# Side-chain replacements in a minibinder against a Vibrio 3'-5' exonuclease

The target was a 3'-5' exonuclease from Vibrio, a type of enzyme that trims nucleotides from the 3' end of a nucleic acid. The site was a mostly helical surface that mixed exposed hydrophobic side chains with polar groups and adjoining loops.

The target sequence, possibly a single domain of the protein: MKKLSTENAIIIDTETTGLGADAEIVEFTAICAHTGKVIVNELVKPTCSIPADATAIHGITDEDVKDAPDFHLVFSNHFLPLLNGRPIIIYNSDFDTRLIIQSLDKHCNAAYVQSVHDLFFKFCVPQCAMLWYAEFFGD

The starting minibinder, 77 residues long: MNEQQLFKLFLQIEHLYGILADLDDDEEEDEFAKQLSPELREIFELLKGMSDEEIEEFMEDVMDEYEEAVERKEEDQ

The two are predicted to dock like this:
Amino acid sequence: MKKLSTENAIIIDTETTGLGADAEIVEFTAICAHTGKVIVNELVKPTCSIPADATAIHGITDEDVKDAPDFHLVFSNHFLPLLNGRPIIIYNSDFDTRLIIQSLDKHCNAAYVQSVHDLFFKFCVPQCAMLWYAEFFGD
Amino acid sequence: MNEQQLFKLFLQIEHLYGILADLDDDEEEDEFAKQLSPELREIFELLKGMSDEEIEEFMEDVMDEYEEAVERKEEDQ
């Protein structure tokens, strides 16, 4: 297997309304893996209220996001520009990927959502696979 | 452009084309454009000047170029 490098990588992480099939993203963050510097940190207005137990975990309330952009705008304006030849690592790959797709589904047509799904399959590296790869083959 | 940048361009066009088709009013189009990053706004304004057939051909050309870029990368491996 090919050794993965994180020196130029971007790490994607999200906060959400919950864990289930109706959950949506409320915060999108991108970090330079090498420096730890935040590249993007955007709040997102979900289509539903943020449950109190989600707020207890991440501190984000309905009031915090009332004037925030919808996720399709955050994705288009802030995520897509990160596609610049750098590796993209999704922190909790199964969960964060699913939540990105679920959140886009609220706003975007099925063809576009499928194309975004193909993007992750083609270009993104799950964090758990990155850690396994580095530990198993790393130095 | 490498294969990642070409796929990004395809996504940008596909997204904006879908939104443009739903906006029937110049005022709605202008309000939406204001929410876009400069890069996306430039693409959106270009698409407004194209027919559906021209946009679909453009998307097809970008995808063809993507596939060629992928093939070149695989052959160089």

Every structure and effect reported here came from computer prediction of the interface, not from measurement.

The binder's first helix lay across target L80, Y112, S115, L119 and F123. Its second and third helices met target L73, S76 and N77, and its fourth reached target F123. Each round made replacements in the working design, meaning the best one so far, which was initially the starting sequence.

## Round 1: L11Y

Predicted affinity fell sharply with L11Y. Binder L11, in the first helix, had nestled among target Y112, S115, V116 and L119. The variant could not be placed reliably, so the explanation is an inference: a hydroxyl-bearing ring probably fitted this largely hydrophobic patch less well than leucine.

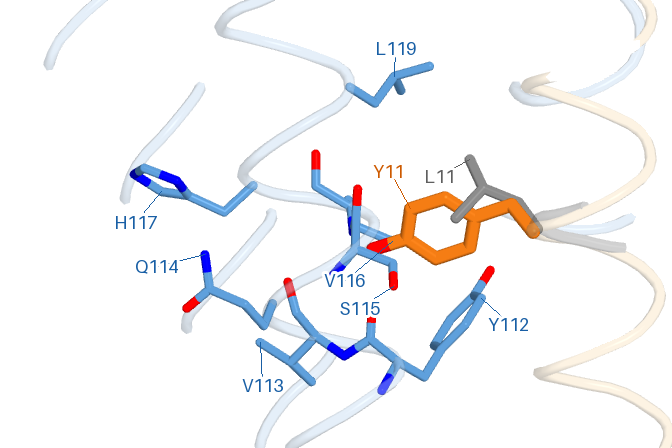
L11Y laid onto the earlier design's pose near target Y112, S115, V116 and L119, with the old side chain gray, the new one orange and target residues blue. The close-ups each come from a single predicted structure, whose polar contacts are dashed; a bond that most other predictions lack is treated as absent in the text.

## Round 2: E3D and F7W

Together, E3D and F7W were computed to be strongly unfavorable. Both first-helix residues had touched target F123, and binder F7 also met target L119. Aspartate shortened one side chain while tryptophan enlarged the other, but the uncertain geometry did not reveal which mattered.

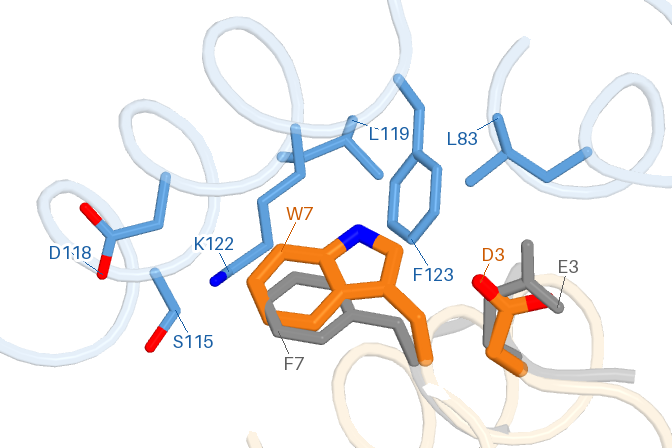
F7W and E3D overlaid on the earlier pose, near target L119, K122 and F123.

## Round 3: Q35D

Q35D was expected to hurt considerably. In the second helix, binder Q35 had rested against target L73 and made a backbone hydrogen bond to target N77. The new contacts were unclear, though a negative charge beside a leucine may have been costly, since carboxylates resist losing their surrounding water.

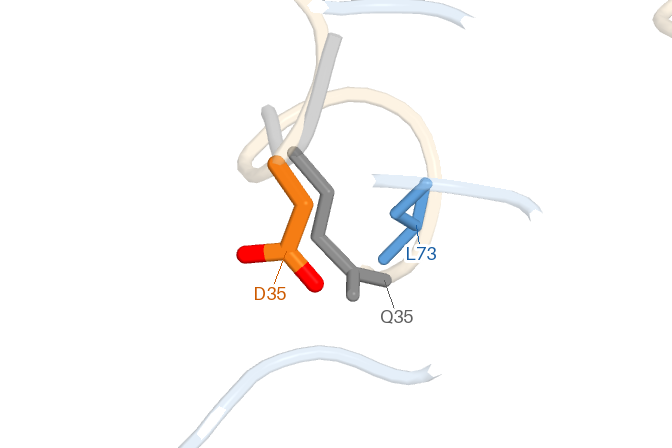
Q35D beside target L73.

## Round 4: F7M and Y66W

With F7M and Y66W, predicted affinity fell. Binder F7 and the fourth helix's Y66 had both leaned on target F123. Trading one ring for a flexible chain and enlarging the other may have disturbed this aromatic cluster, although no dependable structure showed it.

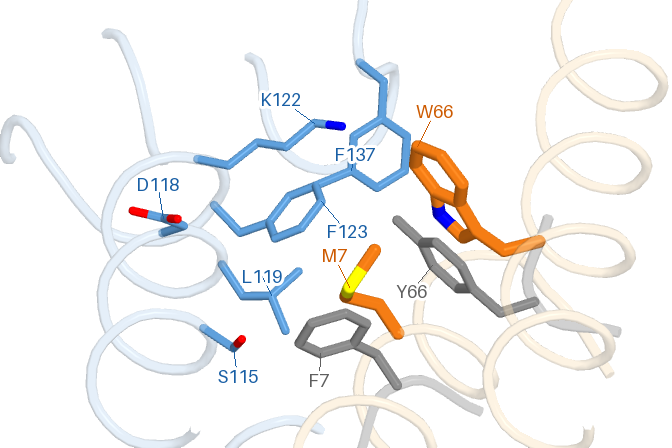
F7M and Y66W with target L119, K122 and F123.

## Round 5: E3M and L11I

The pairing of E3M with L11I was computed to be unfavorable. Binder E3 had touched target F123, while L11 occupied the patch around target V116. Isoleucine is as hydrophobic as leucine but branches nearer the backbone, so shape may have mattered. An uncertain placement and the second replacement left that open.

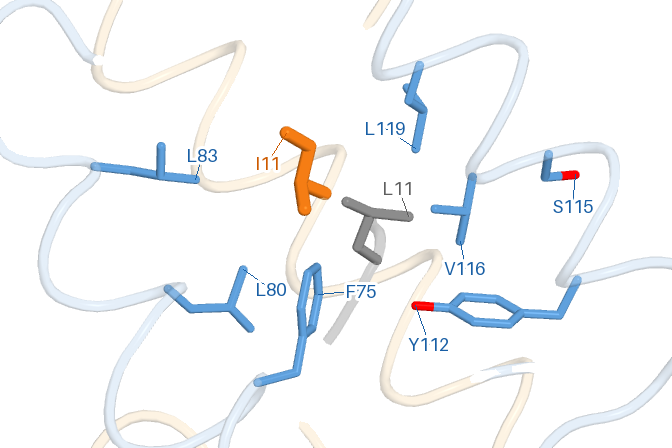
L11I among target L80, Y112, V116 and L119.

## Round 6: E14W

E14W brought a steep fall in predicted affinity. Binder E14, in the first helix, had lain against target Y112 and hydrogen-bonded to target S115. Tryptophan's position was unresolved, but it is much bulkier and lacks a side-chain oxygen to accept that bond, and either could explain the loss.

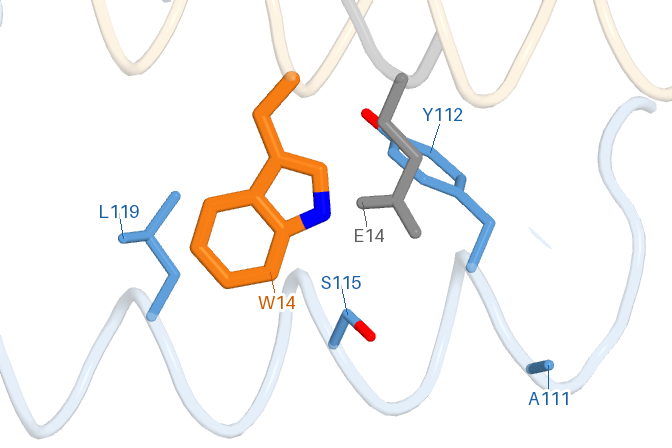
E14W near target A111, Y112 and S115.

## Round 7: F7Y and Q35K

Combining F7Y and Q35K was expected to hurt greatly. The first added a hydroxyl to the ring that had met target L119 and F123, and the second put a positive charge near target L73. Both added polarity beside hydrophobic partners, a plausible cost that the poorly defined complex could not confirm.

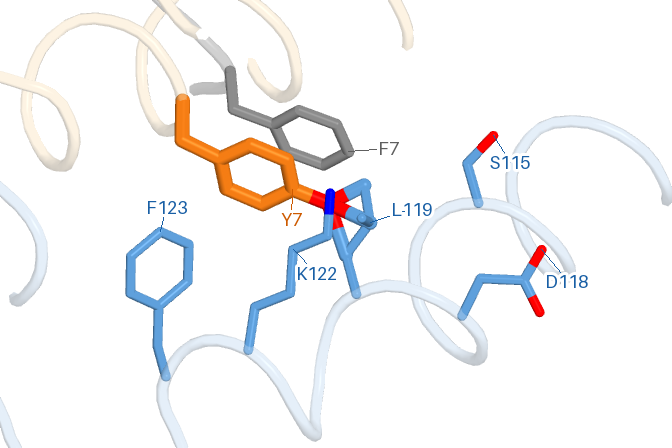
F7Y near target D118, L119 and F123.

## Round 8: E3D and Q35E

Predicted affinity fell a long way with E3D and Q35E. It was unclear whether the old contacts with target F123, L73 and N77 survived. Glutamate is nearly glutamine's shape, so the result fitted the idea that charge was unwelcome at binder position 35, though E3D could also have been responsible.

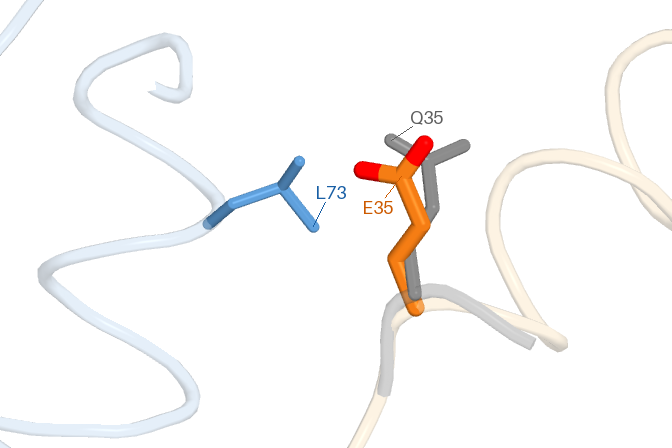
Q35E beside target L73.

## Round 9: L11K and L40I

L11K with L40I was computed to be highly unfavorable. Lysine brought a charge to the position facing target V116 and L119, while isoleucine reshaped a third-helix residue that had touched target S76 and N77. The charge seemed the likelier problem, but no trustworthy arrangement emerged.

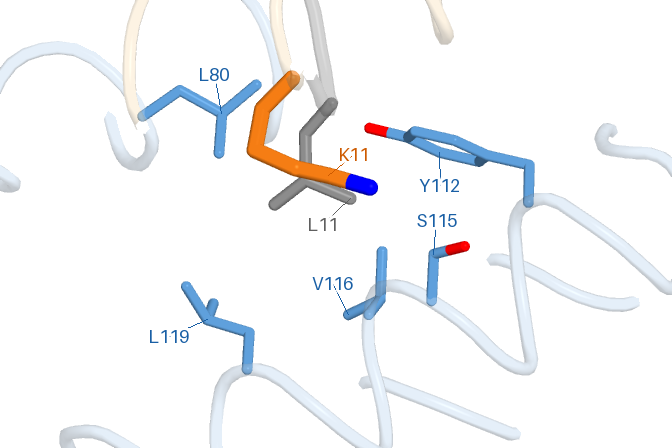
L11K superimposed on the earlier pose, with target L80, V116 and L119.

## Round 10: E14F

E14F was expected to hurt severely. Phenylalanine could in principle stack on target Y112, but it could not reproduce glutamate's hydrogen bond to target S115. As with tryptophan, the binder's placement became doubtful, suggesting that this position needed a polar partner for the serine.

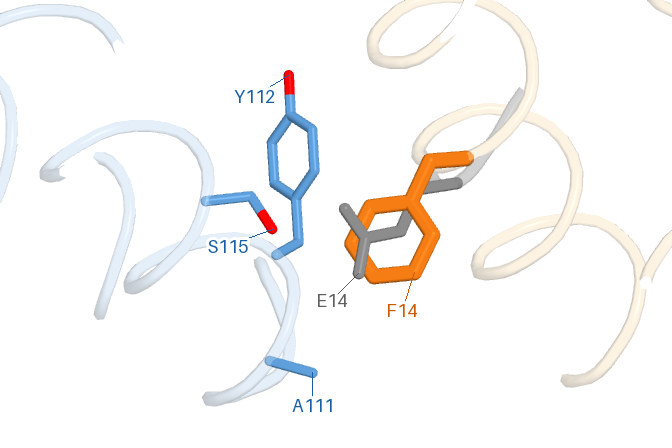
E14F laid onto the earlier pose beside target A111, Y112 and S115.

## Round 11: L11K

On its own, L11K made predicted affinity fall steeply. Lysine was thus sufficient for a loss like that of round 9, without L40I. Its contacts were unresolved, but burying a charge among target Y112, V116 and L119 would probably be expensive.

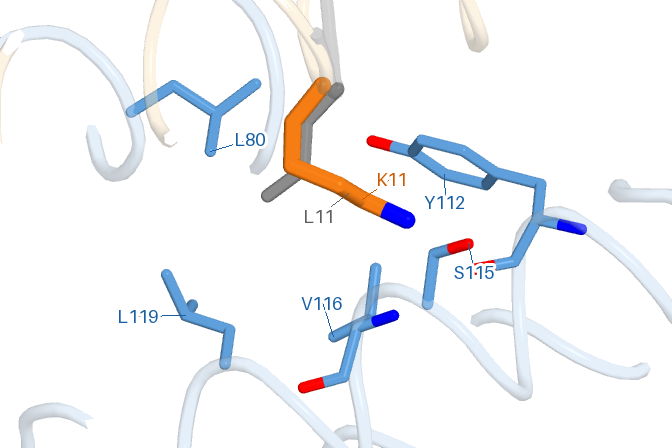
L11K overlaid on the earlier pose among target Y112, V116 and L119.

## Round 12: L11I and Y66I

The replacements L11I and Y66I were computed to be unfavorable. They altered the branching beside target V116 and removed a ring that had touched target F123, leaving the binding mode uncertain. Both variants with binder I11 lost less than those with K11, hinting that hydrophobicity counted for something even when shape changed.

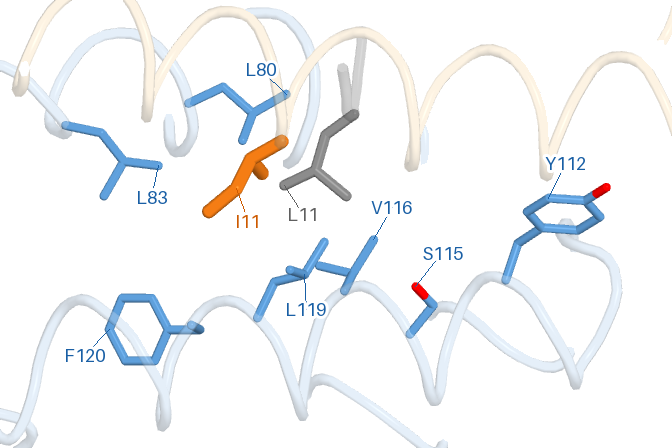
L11I with target L80, L83, V116 and L119.

## Round 13: L11F and Q35M

Predicted affinity fell when L11F accompanied Q35M. Both new side chains were hydrophobic, as were the old residues' neighbors, target V116 and L73 respectively, yet the prediction did not settle on a placement. Phenylalanine may have been too large for leucine's space, although methionine's share was unknown.

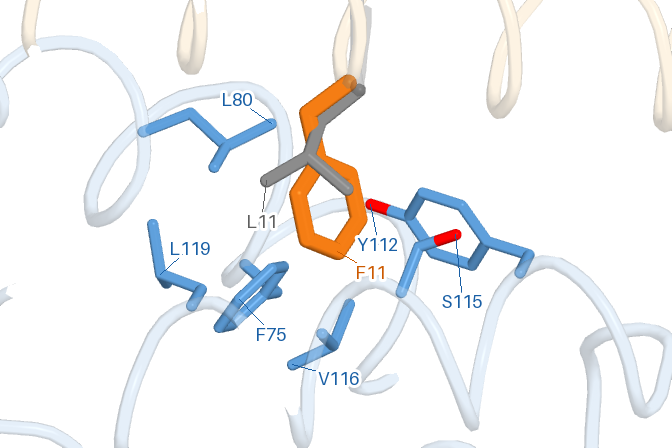
L11F set onto the earlier pose near target L80, Y112 and V116.

## Round 14: E3K and E14R

E3K and E14R, both charge reversals, were expected to hurt substantially. The glutamates had contacted target F123, Y112 and S115, and their successors could not be located with confidence. Arginine is long and donates hydrogen bonds rather than accepting them, so it may have suited target S115 poorly.

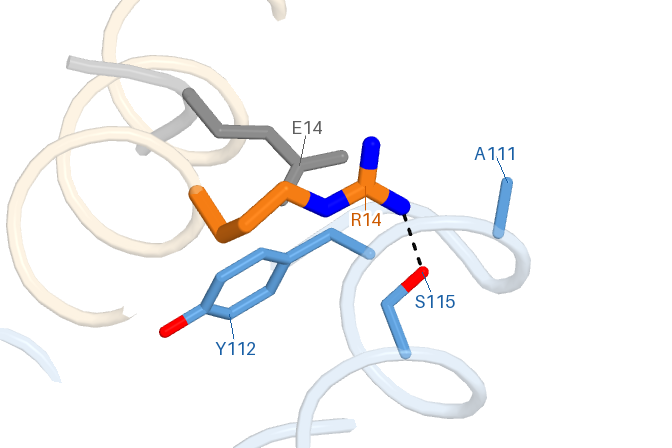
E14R beside target A111, Y112 and S115.

## Round 15: Q5K and L11Y

Q5K together with L11Y was computed to be very unfavorable. Binder Q5, in the first helix, had only grazed target N84, whereas L11 had filled the hydrophobic patch. The new geometry was unreliable, but L11Y alone had already produced a similar loss. The starting sequence remained the working design.

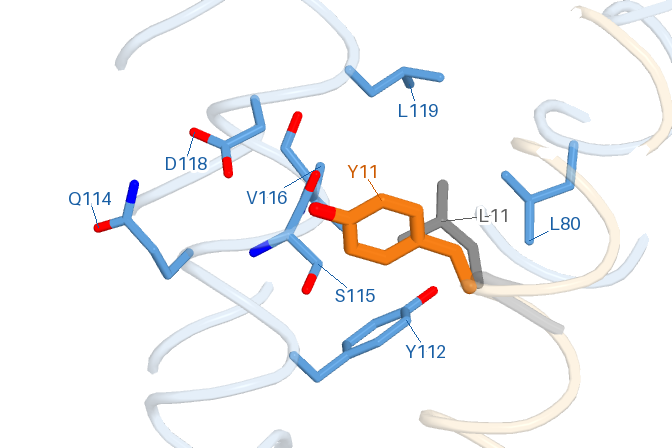
L11Y superimposed on the earlier pose near target Y112, V116 and L119.

## Round 16: Q5V and L40E

Predicted affinity rose sharply with Q5V and L40E. Binder V5 settled against target N84, which glutamine had scarcely reached. Binder E40 kept leucine's contact with target S76 and added a hydrogen bond to it, but no longer touched target N77.

Elsewhere, binder F7, E14 and Y66 gained contacts with target D118, A111 and K122, respectively, while binder H15 lost its hydrogen bond to target S76. These scattered changes suggested a small shift in how the binder sat, though neither replacement could be credited alone. Both entered the working design.

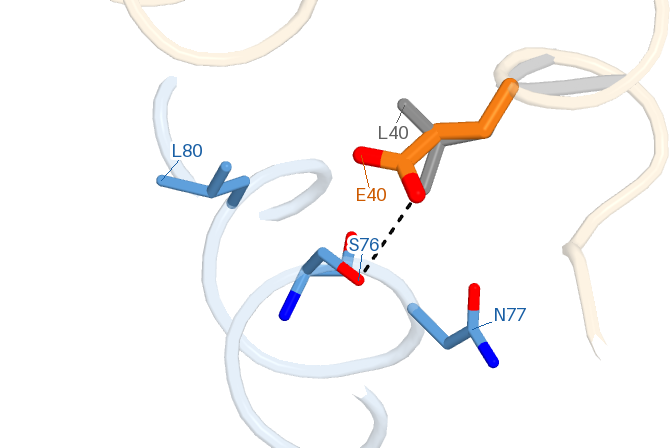
L40E with target S76, N77 and L80.

## Round 17: E14Q and E40L

E14Q, made alongside the reversion E40L, was expected to help. Binder Q14 kept the contact with target Y112 and the hydrogen bond to S115, while losing touch with A111. The restored binder L40 gave up the hydrogen bond to target S76 and again lay against S76 and N77.

Glutamine preserves glutamate's reach and can accept a hydrogen bond without carrying a charge, which may have made it easier to bury. Its effect was not isolated, but binder E40 was evidently dispensable in this setting. The working design now carried Q5V and E14Q.

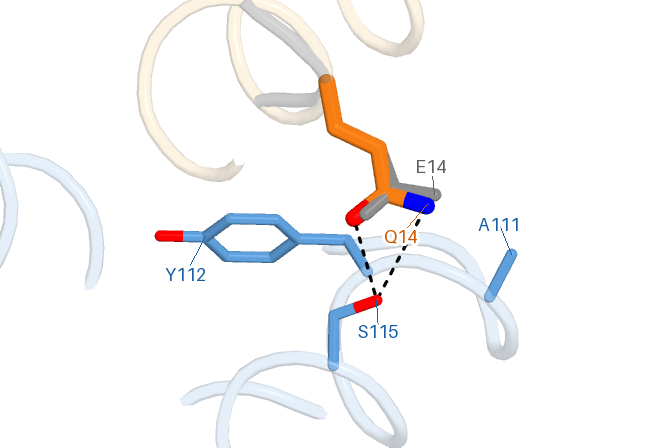
E14Q beside target A111, Y112 and S115.

## Round 18: I19Q

I19Q was computed to be favorable. Binder I19, in the first helix, had only brushed target H72 and H107. Glutamine lay against H72 and hydrogen-bonded to the backbone of H107, so its longer reach and polar tip probably explained the gain. It joined the working design.

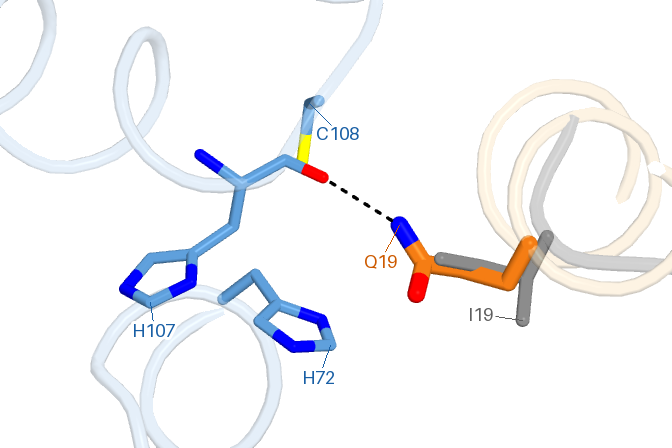
I19Q with target H72, H107 and C108.

## Round 19: Q35T and S37T

Predicted affinity was essentially unchanged by Q35T and S37T. Binder T35 preserved both the contact with target L73 and the backbone hydrogen bond to target N77. In the following loop, binder T37 touched N77 but lacked serine's backbone hydrogen bond to it.

Binder Q19 and F32 also lost their packing against target H72 and L73, respectively, and the contacts did not explain why these losses cost so little. Neither replacement was carried forward.

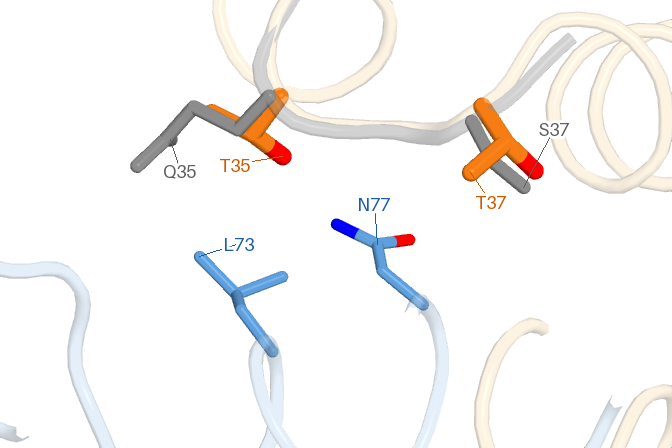
Q35T and S37T near target L73 and N77.

## The final design

The best design overall came from round 18. It carried Q5V, E14Q and I19Q, had a confidently modelled interface, and stood far above the start in predicted affinity.

Its sequence: MNEQVLFKLFLQIQHLYGQLADLDDDEEEDEFAKQLSPELREIFELLKGMSDEEIEEFMEDVMDEYEEAVERKEEDQ

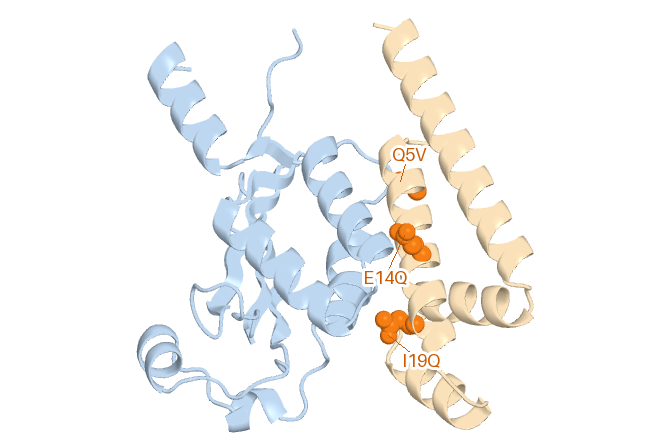
The final complex, with the target pale blue, the binder pale orange and the side chains that differ from the start as orange spheres.

## What this target wants from a binder

The predictions favored an interface carried mainly by the binder's first helix. At its hydrophobic center, binder L11 met target L80, Y112, V116 and L119, while binder F7 lay against target L119 and F123 and their charged neighbors. Every variant that changed either residue fared worse, although F7 was never replaced alone.

Around that center, the predictions favored uncharged side chains suited to their local partners: a compact valine at binder position 5 against the target's N84 and G85 loop, glutamine at 14 to bond with target S115, and glutamine at 19 to reach the backbone of target H107. Only the last was isolated as a gain. Binder position 35 accommodated glutamine or, alongside S37T, threonine next to target L73. Position 40 held leucine in the best design, though glutamate also appeared in an improved one.

The clearest choices to avoid, by these predictions, were lysine or tyrosine at binder position 11, aromatic rings at 14 and aspartate at 35. Paired replacements also cautioned, less directly, against other charges at 35, arginine at 14, and differently shaped hydrophobic side chains at 7 and 11.